Q: How does a nanobody cover a greasy patch that has charged side chains right beside it? That is the problem on this Lon N-terminal domain-containing protein from Spirochaetota, where leucines and aromatic rings lie next to lysine, aspartate and glutamate.

The target sequence is: MDSIRLPLVYLYRKVVFPHCNLAFPVRSKSAARLKQGEKICALPVRGLRDFLPFRARLATIAEVLDVKGEGETAEITVKGVSRARIVKLAGVFSAIVKPVPEEGGAQLERVREELRKKAQELIFLINVDESDKLIHLLNFLVNLHQLTDFISNYFILRLPRRFEVFMETDVEKRAGMLLSTLDVLIDELKNKRGQQGAS

The starting nanobody, numbered sequentially rather than by an antibody scheme, is: DVQLQASGGGSVQAGGSLRLSCVASQNDFTFLLMGWYRQVPGSQRERVALIIAGMIDYAGSVEGRFTISRDNAKNSIYLQMNNLKPEDSAVYYCRALLLGSYWGQGTQVTVSS

Folding the sequences together gives this model.
């Protein structure tokens, strides 16, 4: 895999998962340097305590889908393409990166279907009215890479865990992390329903 | 957890326009579902316009007349309602779905003929 030089965008406390869209605000001056269809390197930064942000050189190659807005701020919408490792920073706003291939997972049908079932259960616990639409969308995610990144994007909301699942490039290990996390979330939601029903 | 504040309702004549706003307390705008429902007294609440996993979904009765949009910098979603009809009169609610279902307070929309 050849290295690619890309514009570098720092994402404060946000992660672009592959195959998922993320819209985020930027200053209009910064937006003028980005074009629809252009690839970028989106590097997540967890916070001020990450004054050593270069230990985790995993980022997302993302495609700019849209840049909109007038005035001081613009909104950039991107779609994650793949995980990538930063080979080196080529300045504050530029990096040389190597894509991480999406390997494995095709033979893990049982793990994939277990994960899909847990996600479906979550959807039913949080939303009965629109469950058929959400389950339909979930069923279009036929490979484990897409399914795990979808679940991470929408259900793994606590930042430390989001970073952990993002940083795990082995899709089987990532699926295991998600199965465990979804079990906890399902139990929490069942407890909430029990308490609310009692009142 | 997530608090939603809906606003922008009011009275207009048929054919007029209104813009509803909903501000979410959460900074992370990765809701699985966010959007608008409406309810007329004595009827069940119905879907109006939703963003579901990034895809927009309109009820047939409002498609072409209503537009849902979002502003991530302000943690807000909007419902632009054009060519309003008396049957659009209802209390409008915004909703967000994360790991719970959260509703804003209703805002009344009244369309006179």
């Amino acid at each position: 895999m050849d290295s690619i030089r890309l514009p570098l965008v720092y994402l404060y406390r946000k992660v672009v998962f592959p195959h998922c869209n993320l819209a985020f605000p930027v200053r209009s001056k910064s937006a003028a340097r980005l074009k629809q269809g252009e690839k970028i390197c989106a590097l997540p930064v967890r916070g001020l305590r990450d004054f050593l942000p270069f230990r985790a050189r995993l980022a997302t190659i993302a495609e700019v889908l849209d840049v909109k807005g007038e005035g001081e701020t613009a909104e950039i919408t991107v779609k994650g393409v793949s995980r990538a490792r930063i080979v080196k920073l080529a300045g504050v706003f530029s990096a040389i990166v190597k894509p991480v291939p999406e390997e494995g997972g095709a033979q893990l049908e049982r793990v994939r279907e277990e994960l899909r079932k847990k996600a479906q259960e979550l959807i039913f616990l949080i939303n009965v009215d629109e469950s058929d639409k959400l389950i339909h969308l979930l069923n279009f995610l036929v490979n484990l890479h897409q399914l795990t990144d979808f679940i991470s994007n929408y259900f793994i909301l606590r930042l430390p865990r989001r970073f952990e699942v993002f940083m795990e490039t082995d899709v089987e290990k990532r699926a295991g992390m998600l199965l465990s996390t979804l079990d906890v979330l399902i139990d929490e939601l069942k407890n909430k329903r029990g308490q609310q029903g009692a009142s | 957890d997530v608090q939603l504040q809906a606003s922008g309702g009011g009275s207009v004549q048929a054919g007029g326009s209104l813009r509803l706003s909903c501000v979410a307390s959460q900074n992370d705008f990765t809701f699985l579902l966010m959007g608008w429902y409406r309810q007329v007294p004595g009827s069940q609440r119905e879907r109006v316009a939703l963003i579901i996993a990034g895809m927009i979904d309109y009820a047939g009765s409002v498609e072409g007349r209503f537009t849902i949009s979002r502003d991530n910098a302000k943690n807000s979603i909007y419902l632009q309602m054009n060519n309003l009809k008396p049957e659009d009169s209802a209390v409008y609610y915004c909703r967000a779905l994360l790991l719970g279902s959260y509703w804003g307070q209703g805002t009344q929309v009244t369309v006179s003929s």

A: The binder starts with hydrophobic loop residues against the target's Leu134, Tyr154, Phe155 and Leu157, and polar groups meeting its Glu130 and Lys133. All structures and binding changes here are computed, not measured.

Q: The first design changes Leu32 to Met in CDR1, with Ile52 to Pro and Gly54 to Arg in CDR2. On the target, Leu32 touches Leu134, Tyr154 and Phe155, Ile52 touches Lys133 and Leu134, and Gly54 grazes Tyr154. Would it bind better or worse than the start?

A: Far worse, by prediction. No reliable bound arrangement emerges. Proline may distort CDR2, but any of the three edits could be responsible.

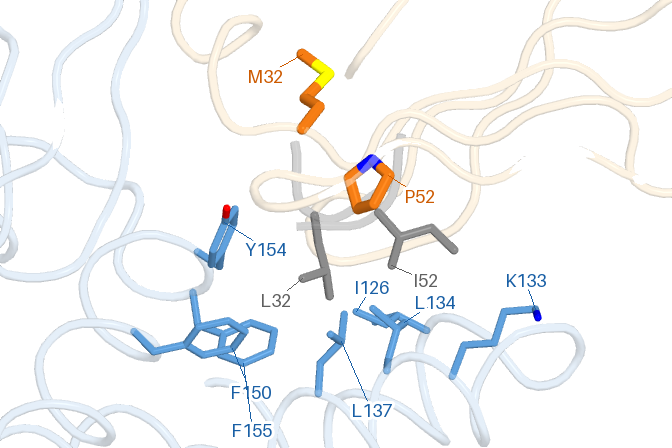
Leu32 to Met and Ile52 to Pro are overlaid on the earlier pose, old side chains gray and new ones orange, with target residues including Leu134 and Tyr154 in blue. These views use one predicted model apiece and draw its polar contacts as dashes; the description keeps to bonds found in a majority of the models.

Q: In CDR3, Leu97 rests against the target's Ile126 and Asn127. Is Leu97 to Arg favourable or unfavourable?

A: Strongly unfavourable in the prediction, which cannot place the binder with confidence. A long, charged side chain probably fits poorly beside the target's nonpolar Ile126.

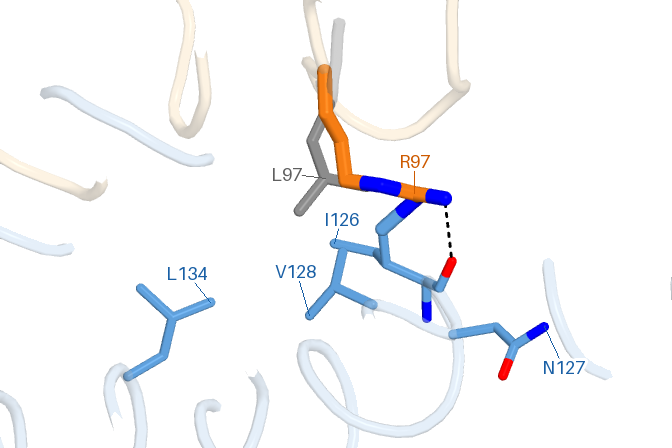
Leu97 to Arg is shown with target Ile126, Asn127 and Leu134.

Q: Ser101, also in CDR3, only brushes the target's Ile126. Is Ser101 to Leu worse than the start?

A: Yes, it is predicted to be worse. Leucine makes only glancing contacts, while the binder's Arg95 and Leu97 both let go of target Asn127. Those losses may outweigh some new packing by CDR1.

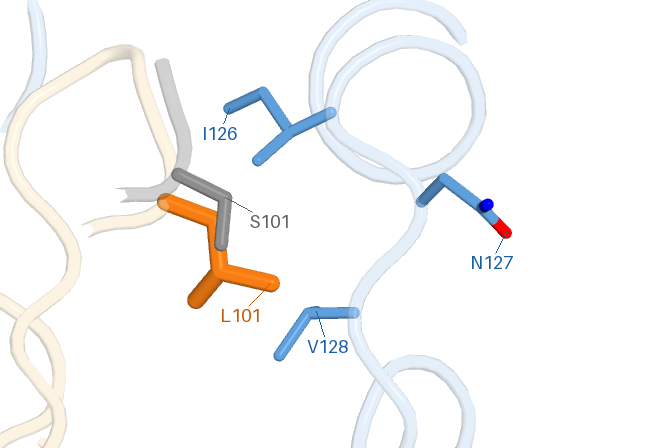
Ser101 to Leu is shown with target Ile126, Asn127 and Val128.

Q: Would Leu32 to Phe, enlarging the side chain against target Leu134, Tyr154 and Phe155, bind better or worse?

A: Worse, as modelled. The ring keeps those partners and adds target Phe150, so the contacts alone do not explain it. It may be too bulky for the space.

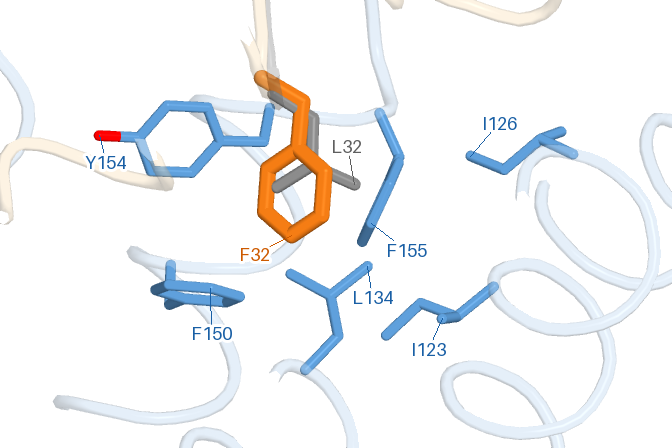
Leu32 to Phe appears among target Leu134, Phe150, Tyr154 and Phe155.

Q: In CDR3, Leu98 lies on target Leu157, and Ser101 skims target Ile126. Is Leu98 to Tyr with Ser101 to Glu favourable?

A: It is predicted to be very unfavourable. Tyrosine still meets target Leu157, but the binder's Leu99 no longer does, and its Arg95 and Leu97 lose target Asn127. Together, the edits seem to unseat their neighbours in the loop.

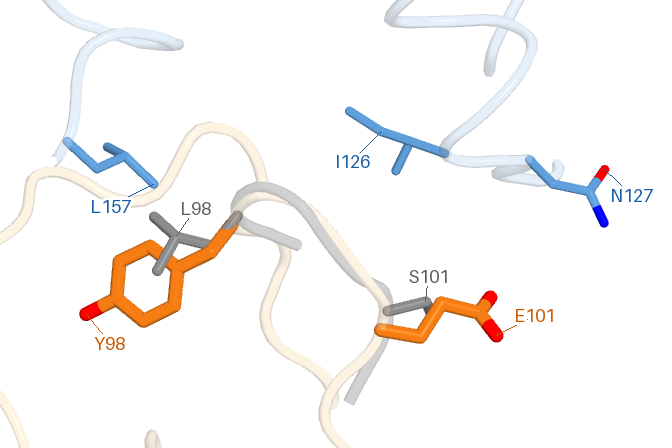
Leu98 to Tyr and Ser101 to Glu are shown with target Ile126, Asn127 and Leu157.

Q: Is Leu97 to Trp, at the contact with target Ile126 and Asn127, worse than the start?

A: Yes, predicted binding is worse. Tryptophan keeps both partners, and the shifts elsewhere offer no clear explanation. Taken with the arginine result, this suggests that the position prefers a compact side chain.

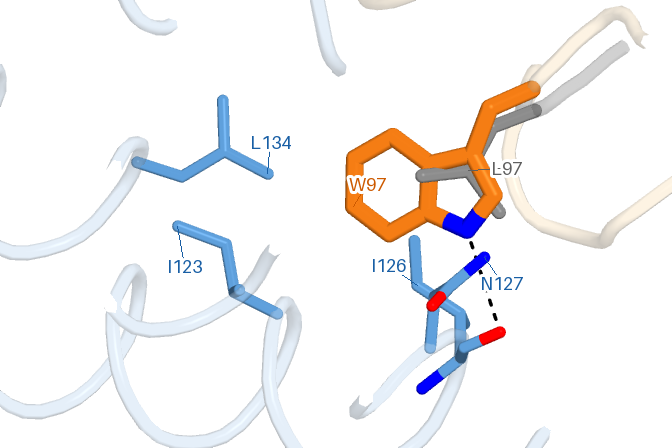
Leu97 to Trp appears beside target Ile123, Ile126 and Asn127.

Q: The next design combines Asp57 to Glu in CDR2 with Leu97 to Ile and Leu98 to Thr. Asp57 forms a salt bridge with target Lys133, while the leucines cover target Ile126, Asn127 and Leu157. Better or worse?

A: Better, by prediction, so all three edits carry forward in the best design so far. Glu57 keeps the salt bridge and also lies against the lysine, Ile97 holds target Asn127, and Thr98 makes little contact. The binder's Phe29 and Thr30 now reach target Leu157 and Tyr154, though its Leu50 and Ile52 lose some packing. Glutamate's extra reach may help, but this design cannot separate the edits.

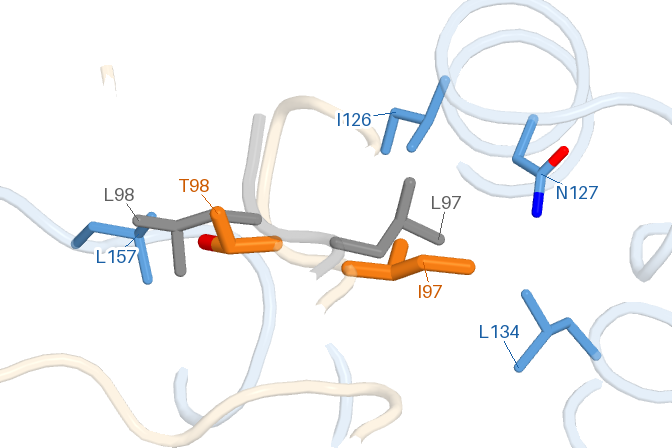
Leu97 to Ile and Leu98 to Thr are shown with target Ile126, Asn127 and Leu157.

Q: The binder's Ile52 now touches target Lys133 and Leu137, and its Thr98 grazes target Ile126 and Leu157. Is Ile52 to Glu with Thr98 to Phe favourable?

A: Highly unfavourable in the prediction, with no dependable complex. A carboxylate beside target Leu137 could be costly to bury, though the added ring may also contribute.

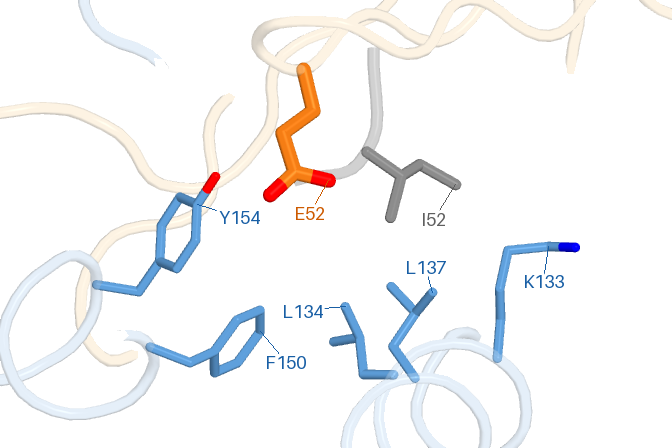
Ile52 to Glu is overlaid on the earlier pose near target Lys133, Leu134 and Leu137.

Q: Phe29 in CDR1 leans on target Leu157. Is Phe29 to Tyr worse than the best design so far?

A: No, it is predicted to be better, and it is kept. The ring stays on the same leucine, while the binder's Arg95 loses its hydrogen bond to target Asn127. The contacts do not explain the gain, although a hydroxyl could suit a partly exposed position.

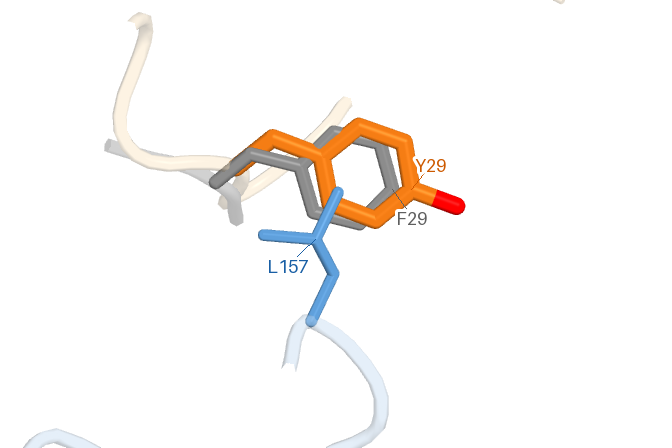
Phe29 to Tyr appears beside target Leu157.

Q: In CDR2, Ala53 sits on target Phe150 and Tyr154, and Gly54 grazes the latter. Tyr102 in CDR3 has no steady partner. Would Ala53 to Ile, Gly54 to Thr and Tyr102 to Trp together bind better or worse?

A: Worse, as computed. Ile53 adds target Leu137, but the binder's Arg95 loses a salt bridge to target Asp129. Larger CDR2 side chains may shift the binder, though no edit can be singled out.

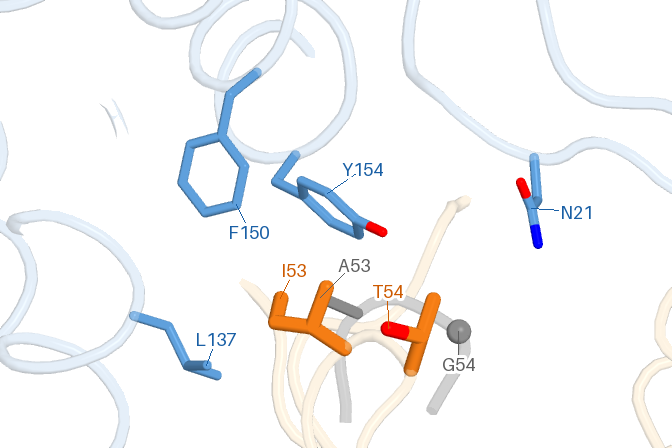
Ala53 to Ile and Gly54 to Thr are shown with target Asn21, Leu137, Phe150 and Tyr154.

Q: Phe31 in CDR1 brushes target Tyr154, and Met55 in CDR2 rests on target Leu137. Is Phe31 to Tyr with Met55 to Lys favourable or unfavourable?

A: Favourable, by prediction, and both join the best design so far. Tyr31 remains marginal and Lys55 has no lasting contact. The benefit may be indirect, since the binder's Thr30 gains packing against target Asn153, and its framework Asn72 against target Glu75.

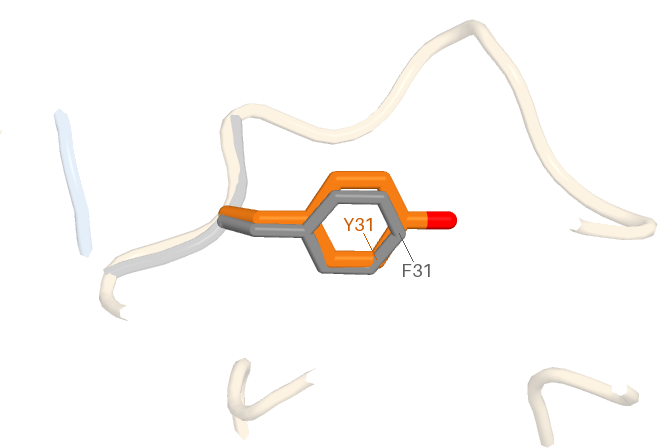
Phe31 to Tyr is shown with no target residue near enough to draw.

Q: What about Tyr31 to Val, Thr98 to Trp and Leu99 to Trp? The first two positions hardly touch the target, while Leu99 in CDR3 nestles against target Phe155, Leu157 and Leu185. Is this design worse?

A: Yes, far worse in predicted binding. Both tryptophans reach target Leu157, but position 99 loses target Phe155, and the binder's Asn72 loses its hydrogen bonds to target Glu75. Adjacent large rings may keep the binder from seating fully.

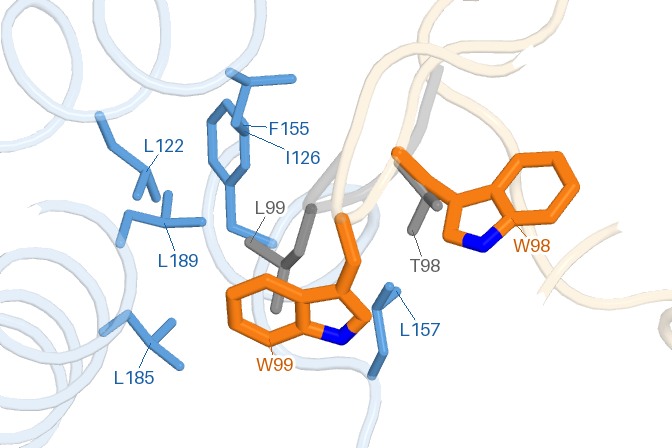
Leu99 to Trp and Thr98 to Trp appear with target Phe155, Leu157 and Leu185.

Q: The binder's Glu57 pairs with target Lys133. Would Glu57 to Asp, restoring the starting residue, bind better or worse?

A: Worse, the prediction says. Aspartate touches the lysine without a salt bridge, and the framework's Arg47 loses its bridge to target Glu130. Aspartate does pair with that lysine in the starting design, so the longer side chain seems to matter for the way the binder now sits.

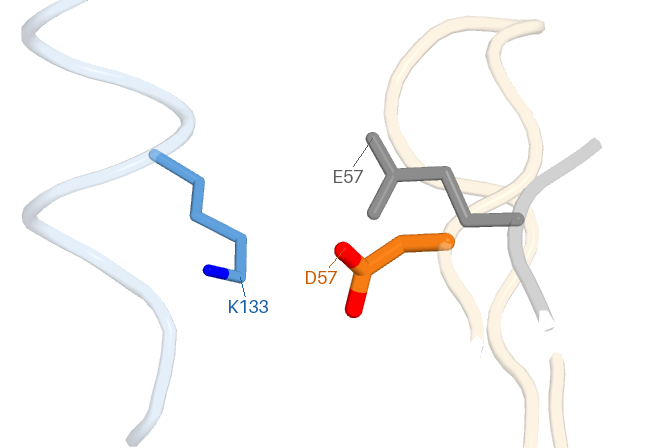
Glu57 to Asp is shown beside target Lys133.

Q: In CDR1, Thr30 touches target Asn153 and Tyr154, and Leu32 now touches target Leu134, Phe150, Tyr154 and Phe155. Is Thr30 to Ser with Leu32 to Ile favourable or unfavourable?

A: Neither; it looks neutral in the prediction, and the edits are not kept. Ser30 adds a hydrogen bond to the backbone of target Asn153, while Ile32 loses target Phe155. The effects may cancel, or both may be small.

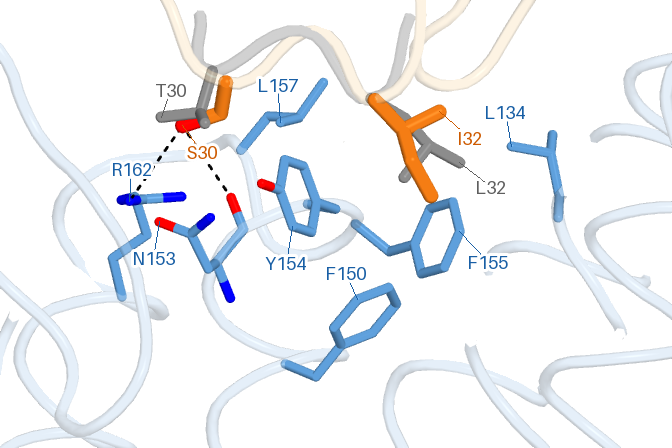
Leu32 to Ile and Thr30 to Ser appear with target Leu134, Asn153, Tyr154 and Phe155.

Q: Leu33 in CDR1 lies against target Glu130. In CDR3, Leu99 meets target Phe155, Leu157 and Leu185, and Gly100 skims target Ile126. Is a design with Leu33 to Asp, Leu99 to Pro and Gly100 to Glu worse?

A: Yes, it is predicted to be far worse, and no convincing complex forms. Aspartate could repel the target's glutamate, while adding proline and removing glycine could reshape CDR3.

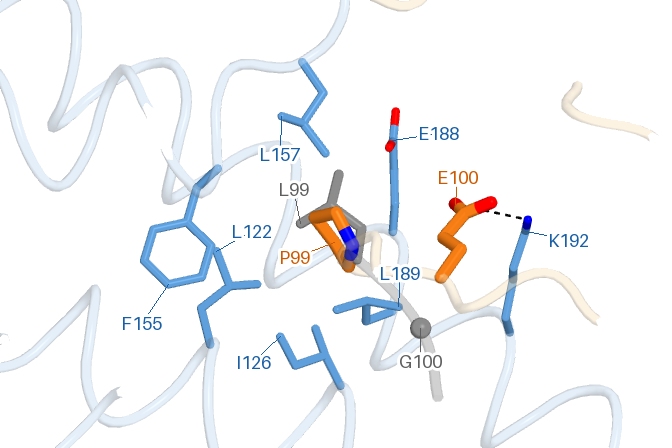
Leu99 to Pro and Gly100 to Glu are shown with target Ile126, Phe155 and Leu157.

Q: Glu57 to Trp replaces the partner of target Lys133, and Leu99 to His replaces that of target Phe155, Leu157 and Leu185. Would the pair bind better or worse?

A: Worse, as modelled. Trp57 finds no stable contact, and His99 retains only target Leu157. The lost salt bridge and the reduced hydrophobic packing probably both count.

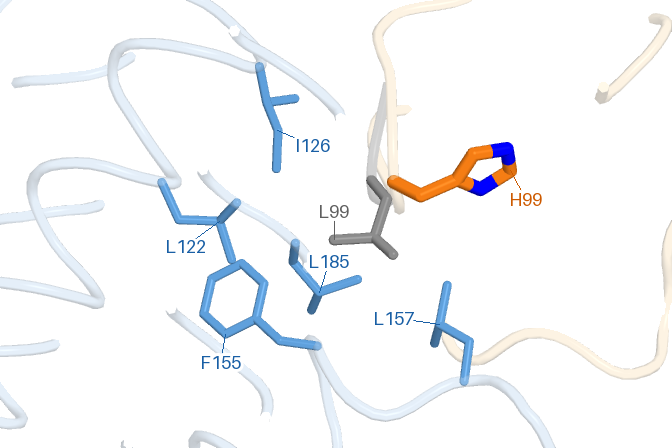
Leu99 to His appears with target Phe155, Leu157 and Leu185.

Q: Is Leu32 to Asp, amid target Leu134, Phe150, Tyr154 and Phe155, favourable or unfavourable?

A: Strongly unfavourable by prediction, leaving the binder without a trustworthy placement. The likely cost is stripping water from a charge in a nonpolar pocket, along with losing leucine's packing.

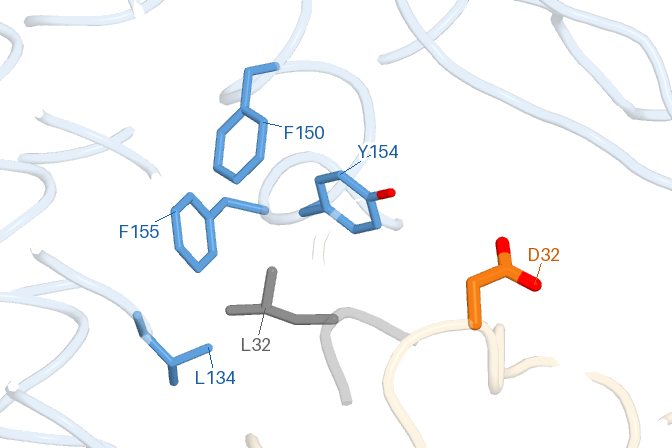
Leu32 to Asp is overlaid on the earlier pose among target Leu134, Phe150, Tyr154 and Phe155.

Q: Which design comes out best overall?

A: The one carrying Phe29 to Tyr, Phe31 to Tyr, Met55 to Lys, Asp57 to Glu, Leu97 to Ile and Leu98 to Thr. It is predicted to bind far better than the start, with a confidently modelled interface.

Its sequence is: DVQLQASGGGSVQAGGSLRLSCVASQNDYTYLLMGWYRQVPGSQRERVALIIAGKIEYAGSVEGRFTISRDNAKNSIYLQMNNLKPEDSAVYYCRAITLGSYWGQGTQVTVSS

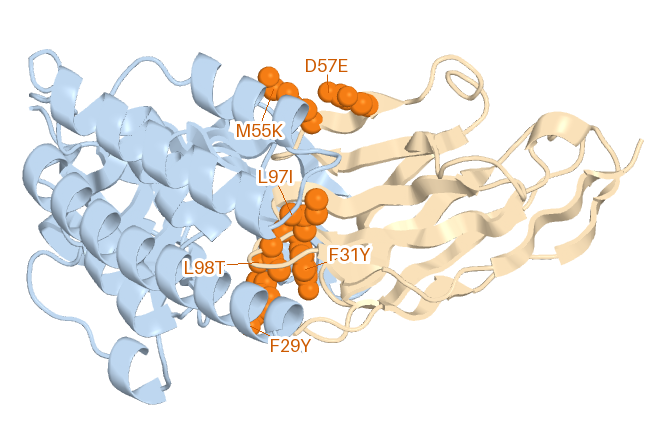
The whole complex shows the target in pale blue and the binder in pale orange, with side chains that differ from the start as orange spheres.

Q: So what does this target want from a binder?

A: The predictions favour medium-sized aliphatic side chains on the greasy patch: binder Leu32 among target Leu134, Phe150, Tyr154 and Phe155, and binder Leu99 against target Phe155, Leu157 and Leu185. Around them, they favour tyrosine at 29, a compact hydrophobic residue at 97, and apparently small residues at 30 and 53 beside target Tyr154.

Along the polar edge, they favour glutamate at 57 to reach target Lys133. The binder's Tyr37, Arg47 and Arg95 engage target Glu130, and its Asn72 hydrogen bonds to target Glu75, though no edit tests those four.

They disfavour aspartate at 32, arginine at 97 and aromatic rings at either. Less certainly, because the edits come in groups, they also disfavour prolines in the contacting loops, acids at 33 or 52, and rings at 98 or 99. A larger side chain that touches more of this target does not necessarily improve predicted binding.